Q: The target is a hydratase from Rhodobacterales.

Target sequence: MTLNLSSRWTPTHAEFAEFARISGDDNPIHLDDGIYAIGGFPRPVAHGTLIYARLWAMLREERPMARPELHMLVFPNPCYAGEEVRLEVTQEEEGAPVFLRAIRAIDDSELLIGELEVQ

Starting minibinder: NNITVFLINDGGGVLTLNGTANELKEMIKEYKKMFRAIAKSGEATPDEKKTARQFIKLLNKAERYLKEFQ

In silico complex, binder last:
Amino acid sequence: MTLNLSSRWTPTHAEFAEFARISGDDNPIHLDDGIYAIGGFPRPVAHGTLIYARLWAMLREERPMARPELHMLVFPNPCYAGEEVRLEVTQEEEGAPVFLRAIRAIDDSELLIGELEVQ
Amino acid sequence: NNITVFLINDGGGVLTLNGTANELKEMIKEYKKMFRAIAKSGEATPDEKKTARQFIKLLNKAERYLKEFQ
Repeated sequence: MTLNLSSRWTPTHAEFAEFARISGDDNPIHLDDGIYAIGGFPRPVAHGTLIYARLWAMLREERPMARPELHMLVFPNPCYAGEEVRLEVTQEEEGAPVFLRAIRAIDDSELLIGELEVQ
Repeated sequence: NNITVFLINDGGGVLTLNGTANELKEMIKEYKKMFRAIAKSGEATPDEKKTARQFIKLLNKAERYLKEFQ
């Protein structure tokens, strides 16, 4: 059976702060009161792993017994709080790779591209 | 823009690349050259050759995705 899961998510600064606390990755580029300008970003950016975690949650909800094996993640563009993201999890056919995408809704910029296998 | 790429083989080995699109294209080229040499080496173990071939495939996938951003 194929997968074609889609969700929309508008990240918040509070989510970035909470994820920093949980993950232990408190790099200032992710925080509202951080020094994100030093990282070359005009605003705080999401952890790449936060984006991945949301896509993973979509897959796990649909396939709770799955054991995903991650093979590739690409982070082409930064993910900013307040900007809506389309989250997509697709699989063309049983046994094919599962593809992950996070896309900025306003301009279709890729924020995350991923590929994994599901056992 | 700096782009980050993570490639993970079947054994859980991780290759991380970070740079601009042009820098990544050059890094991928150099990594593929290195892994191709390992895959053909008389001194490499069978496991090292298998790992090299796996990363060549992953690097080709990453390269295809990076071309879509040009």

A: All structures and outcomes here are computed rather than measured, with effects on binding inferred from how the modelled interfaces score.

Q: How does the binder fare with isoleucine in place of Phe6 and arginine in place of Glu68?

A: This variant scores above the start, and both changes are kept. On the binder's first strand, position 6 retains its backbone hydrogen bond to target Leu73 but stops packing against Leu73 and Phe75, while binder Thr4 picks up Phe75. On the second helix, Glu68 has no steady partner, whereas arginine forms a salt bridge with target Glu110, despite lying near the target's positive Arg101. Either change could account for the gain.

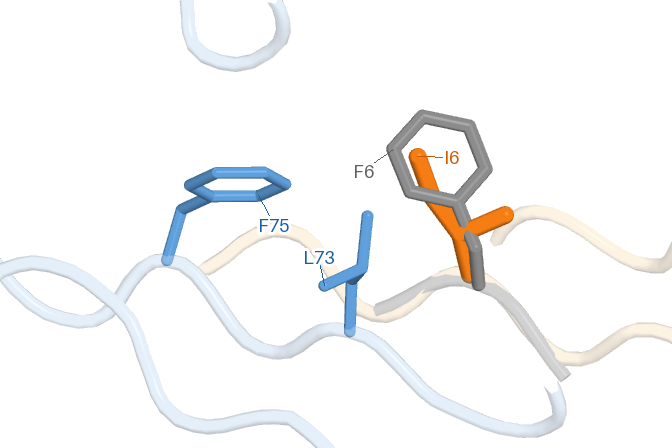
Isoleucine in place of Phe6, with the old side chain gray, the new one orange and target Leu73 and Phe75 blue. In every panel, a dashed line is a polar contact in that particular model; some don't hold up in repeat predictions, and the text doesn't count them.

Q: What about histidine in place of Lys61?

A: It scores below the best design so far and is dropped. Lys61, on the second helix, rests against target Glu115 and forms a salt bridge with it. Histidine offers only a hydrogen bond, and its short, rigid side chain may fit less well than a flexible one.

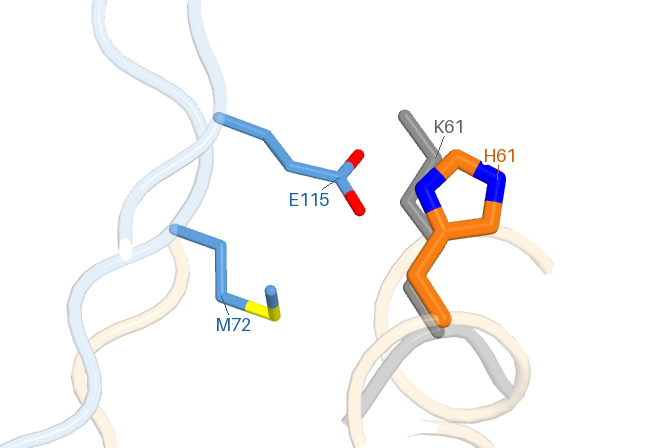
Histidine in place of Lys61, with target Met72 and Glu115.

Q: And serine in place of Asn1?

A: The variant scores about level, so Asn1 stays. Neither residue holds a steady target contact in this design, as is common at the tip of a chain.

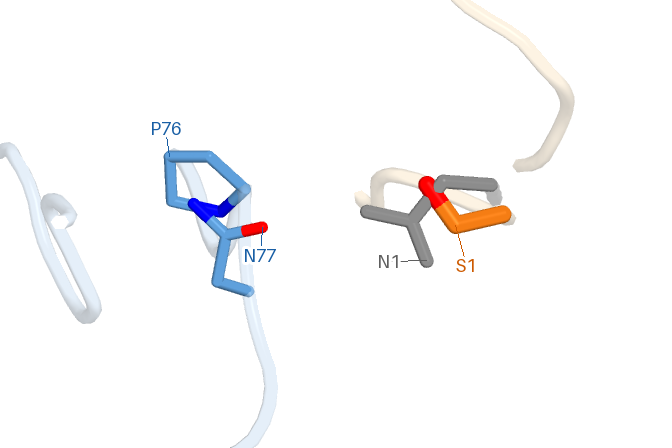
Serine in place of Asn1, with target Pro76 and Asn77.

Q: What does asparagine in place of Leu7 do?

A: It scores far below the best design so far. Leu7, on the first strand, lies against target Met72, and with asparagine the binder cannot be placed reliably. A short polar amide is probably a poor partner for the greasy methionine. Leucine stays.

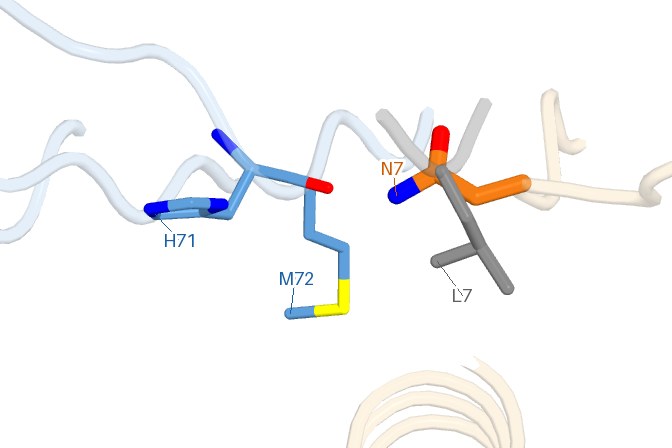
Asparagine in place of Leu7, laid onto the earlier design's pose, with target Met72 and His71.

Q: And glutamine in place of Leu7?

A: That scores below the best design so far and is also set aside. Glutamine still touches target Met72, which binder Lys61 now reaches too. Its extra methylene may preserve some packing that asparagine cannot, but hydrophobic leucine appears the better match.

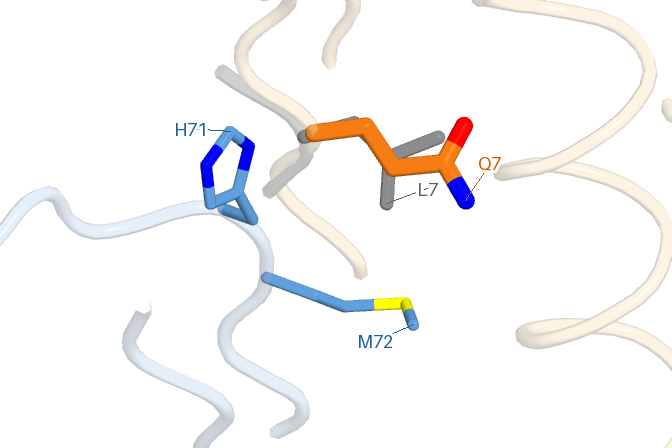
Glutamine in place of Leu7, with target His71 and Met72.

Q: What happens with methionine in place of Val5 and glutamine in place of Leu58?

A: The pair scores far below the best design so far, and neither is kept. Val5 on the first strand normally meets target Val74, and Leu58 on the second helix meets target His71. The variant has no dependable predicted arrangement. Losing a compact, strand-favoring valine could hurt, as could making a hydrophobic helix position polar.

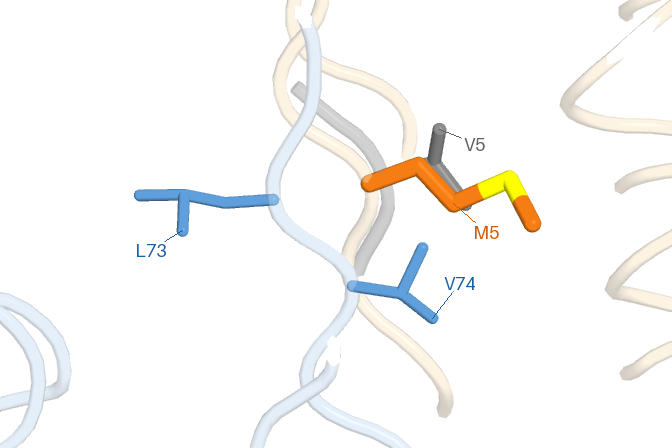
Methionine in place of Val5, with target Leu73 and Val74.

Q: How about serine in place of Asp10?

A: This scores above the best design so far and is carried forward. In the loop after the first strand, Asp10 puts a negative charge near the target's negative Glu69. Neutral serine only grazes that residue, so relief of repulsion is the likely benefit.

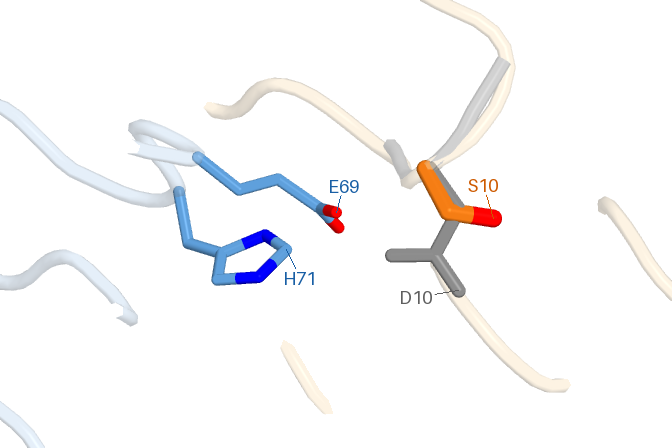
Serine in place of Asp10, with target Glu69 and His71.

Q: What comes of valine in place of Tyr65?

A: Valine scores above tyrosine and is kept. From the second helix, tyrosine contacts target Val74, Pro76 and Ile113 and hydrogen bonds to Glu110. Valine retains just Val74 and Ile113. Meanwhile, binder Phe69 gains contact with target Ile113, and binder Arg68 is no longer close to target Arg101. A smaller hydrophobic residue may let its neighbors settle more comfortably.

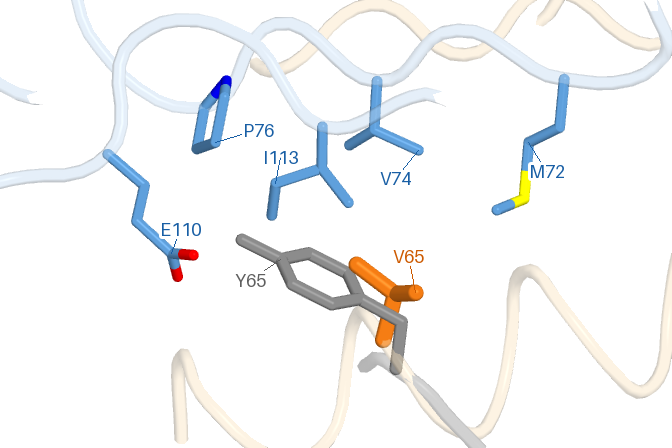
Valine in place of Tyr65, with target Met72, Val74, Pro76, Glu110 and Ile113.

Q: And lysine in place of Ala62?

A: The variant scores far below the best design so far, so alanine remains. Ala62, on the second helix, just brushes target Met72, and with lysine the binder's placement becomes uncertain. There may be too little room for a long, charged side chain beside this hydrophobic patch.

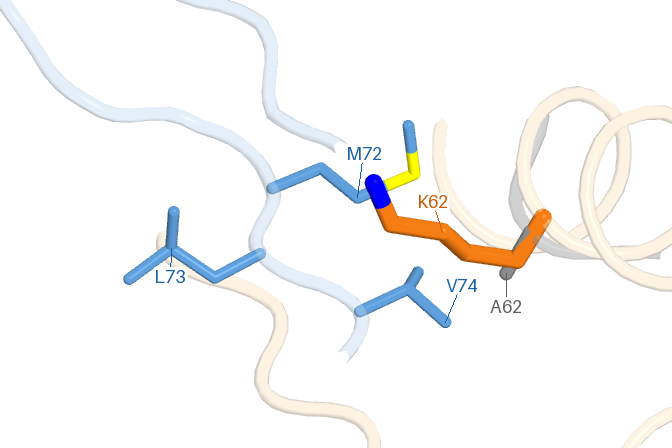
Lysine in place of Ala62, laid onto the earlier design's pose, with target Met72, Leu73 and Val74.

Q: What about serine in place of Glu26 with tyrosine in place of Lys61?

A: Together they score far below the best design so far and are discarded. Position 26, on the first helix, has no steady target contact either way. Tyr61 lies against target Met72 and Glu115, trading the salt bridge for a hydrogen bond, and binder Val65 loses target Val74. The bulky ring may shift the helix, though serine could also weaken the binder's own fold.

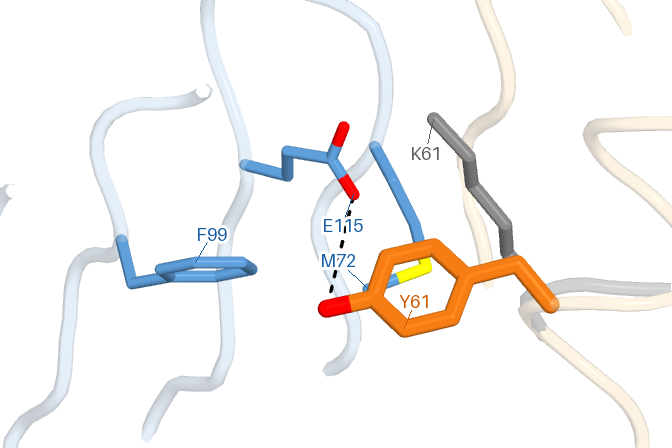
Tyrosine in place of Lys61, with target Met72, Phe99 and Glu115.

Q: How do phenylalanine in place of Ile6 and phenylalanine in place of Val65 fare?

A: They score far below the best design so far, which stands. Phe6 packs against target Leu73 and Phe75, Phe65 adds target Pro76, and binder Ile8 gains packing with target His71. However, binder Thr4 stops packing against target Phe75, and binder Phe69 loses target Ile113. The rings may displace useful neighbors, although neither can be blamed alone.

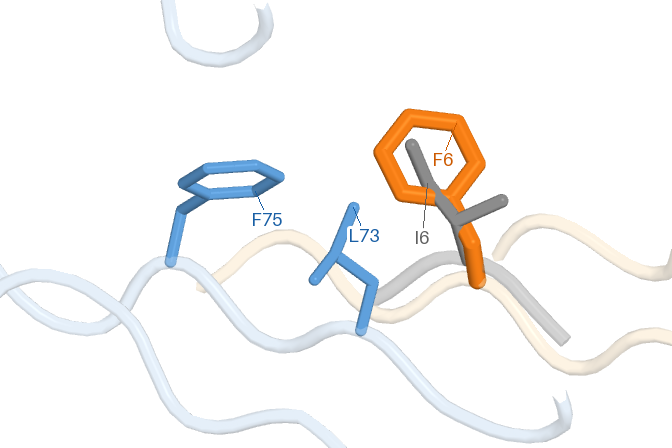
Phenylalanine in place of Ile6, with target Leu73 and Phe75.

Q: And asparagine in place of Thr4 with glutamine in place of Phe69?

A: This variant scores about the same and is not adopted. Asn4 keeps the strand's backbone hydrogen bond to target Phe75 but loses the packing. Gln69, in the binder's tail, still touches target Pro76 and swaps packing against Glu110 and Ile113 for hydrogen bonds to Asn77 and Glu110. Binder Lys61 and Arg68 gain packing with target Met72 and Glu110, respectively, so gains and losses may cancel.

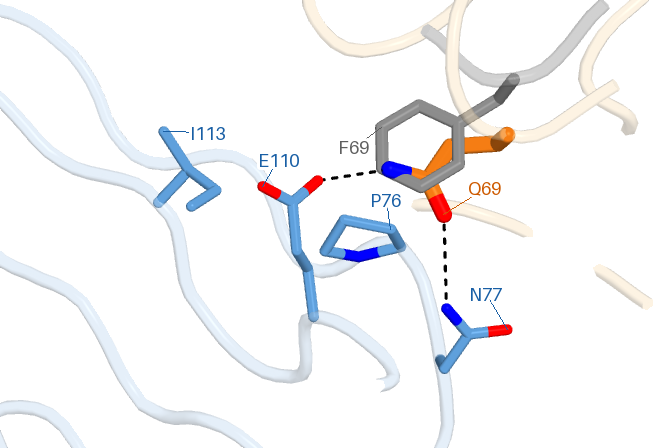
Glutamine in place of Phe69, with target Pro76, Asn77, Glu110 and Ile113.

Q: What follows from threonine in place of Asn9 and glutamate in place of Gly13?

A: The pair scores above the best design so far, and both are carried forward. At the end of the first strand, position 9 shifts its light contact from target His71 to Glu69 and Leu70. Position 13, on the second strand, has no steady target contact before or after. Binder Ser10 gains a backbone hydrogen bond with target Glu69, and binder Ile6 now meets target Phe75. Binder Ile8 moves its packing from target Leu70 to His71, losing a hydrogen bond to His71 while staying paired with its backbone. The strand pairing seems to lengthen, perhaps because threonine favors strands or because replacing glycine steadies the sheet.

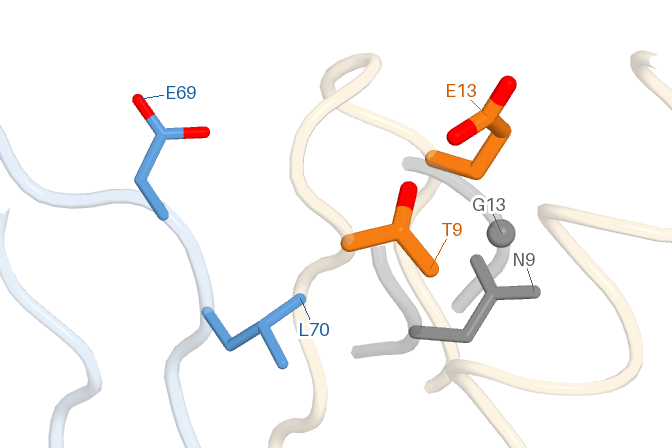
Threonine in place of Asn9 and glutamate in place of Gly13, with target Glu69 and Leu70.

Q: What about glutamine in place of Ile8 and threonine in place of Arg68?

A: That combination scores far below the best design so far and is dropped. Gln8 holds the backbone bond to target His71 but loses the packing, and Thr68 gives up the salt bridge to target Glu110, which binder Phe69 now touches. Binder Ile6 also loses target Phe75, and binder Ser10 lets go of target Glu69. This suggests a loosened strand, though the two changes are not separated.

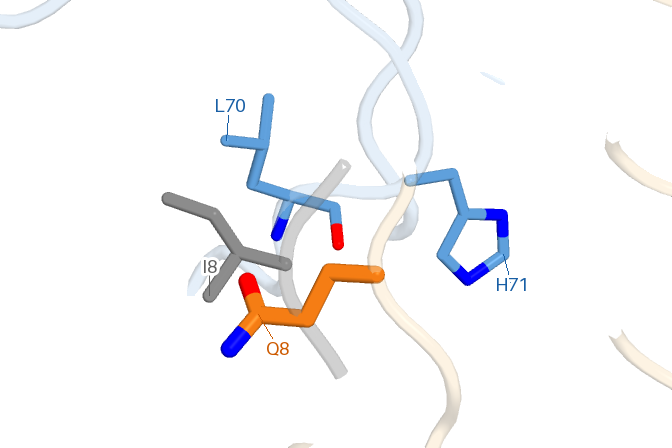
Glutamine in place of Ile8, with target Leu70 and His71.

Q: And valine in place of Ile3?

A: The two score about alike, and Ile3 stays. Both rest on target Pro76 from the start of the first strand, so isoleucine's extra carbon seems to matter little.

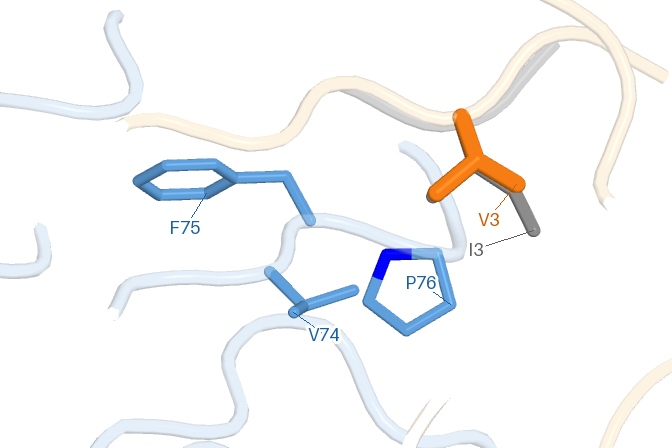
Valine in place of Ile3, with target Val74, Phe75 and Pro76.

Q: How about arginine in place of Lys61 with lysine in place of Arg68?

A: This scores roughly level with the best design so far and is not kept. Arg61 preserves lysine's contacts with target Met72 and Glu115 and adds packing and a salt bridge with Glu117. Lys68 loses the bridge to target Glu110, which binder Phe69 now contacts. The effects may offset each other, or both may be small.

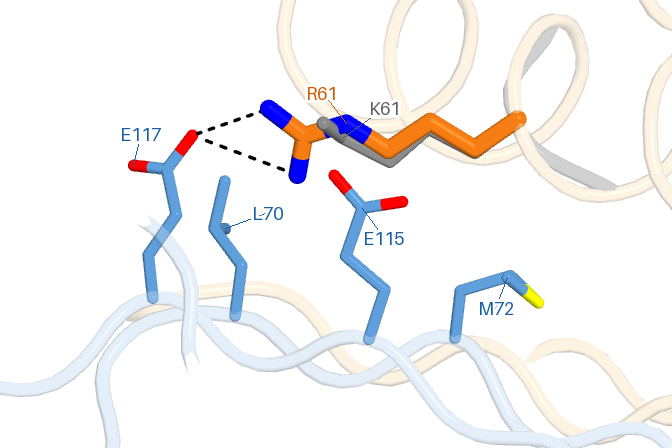
Arginine in place of Lys61, with target Leu70, Met72, Glu115 and Glu117.

Q: What does leucine in place of Lys61 do?

A: It scores about the same, leaving lysine in place. Leucine packs against target Met72 and Glu115 as lysine does, without the salt bridge. Shape therefore seems to matter more than charge here, which also fits the lower results of the variants with histidine or tyrosine rings.

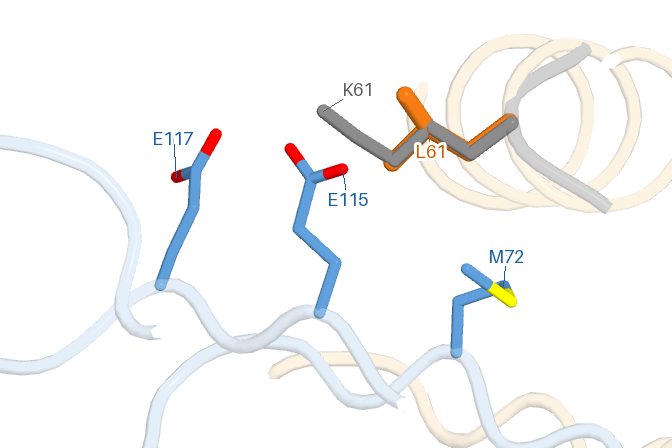
Leucine in place of Lys61, with target Met72, Glu115 and Glu117.

Q: And histidine in place of Arg68?

A: Histidine scores about even with arginine, which stays. The salt bridge to target Glu110 disappears and no steady contact replaces it, so that bridge appears dispensable in this design.

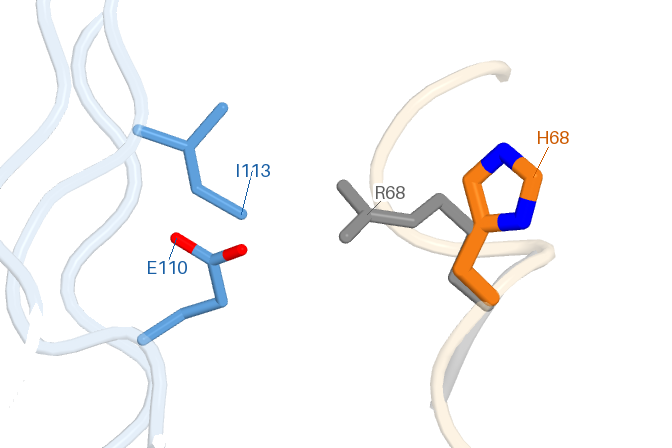
Histidine in place of Arg68, with target Glu110 and Ile113.

Q: What about glutamate in place of Thr4?

A: The variant scores on a par with the best design so far, and Thr4 is retained. Both residues pack against target Phe75 and make the same backbone hydrogen bond to it, which probably explains the tolerance.

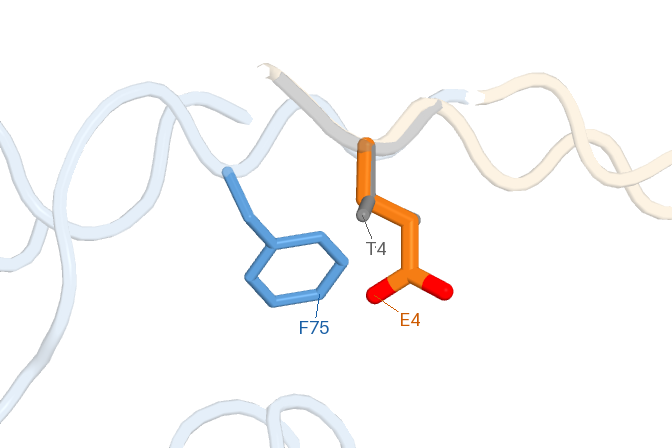
Glutamate in place of Thr4, with target Phe75.

Q: Which design is best overall?

A: It is the one carrying Ile6, Thr9, Ser10, Glu13, Val65 and Arg68. It scores far above the start, and its interface is predicted with confidence.

Its sequence: NNITVILITSGGEVLTLNGTANELKEMIKEYKKMFRAIAKSGEATPDEKKTARQFIKLLNKAERVLKRFQ

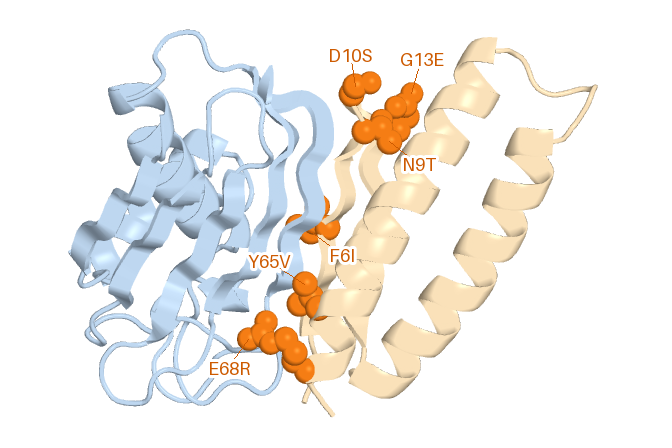
The final complex, with the target pale blue, the binder pale orange and side chains that differ from the start as orange spheres.

Q: What does this target want from a binder?

A: The predictions favor a strand paired with the target's own, with binder positions 4, 6, 8 and 10 bonding to the backbone of target Phe75, Leu73, His71 and Glu69. Along it, they favor aliphatic side chains: isoleucine or valine at 3 against target Pro76, and leucine at 7 against target Met72. Binder Val5, Ile6 and Ile8 fit that pattern, though their evidence comes from paired changes. Position 10 does better small and neutral than acidic beside target Glu69.

On the second helix, the predictions favor covering target Leu70, Met72, Val74 and Ile113 with modest hydrophobic residues, namely binder Leu58, Ala62 and Val65. Position 61 suits a side chain without a ring, such as lysine or leucine. Binder Lys57, Lys61 and Arg68 form salt bridges with target Glu117, Glu115 and Glu110, but either of the latter two can go with little predicted cost.

The things to avoid are polar residues at 7 and a long, charged one at 62, and probably also rings at 61 and 65 and polar residues at 8 and 58.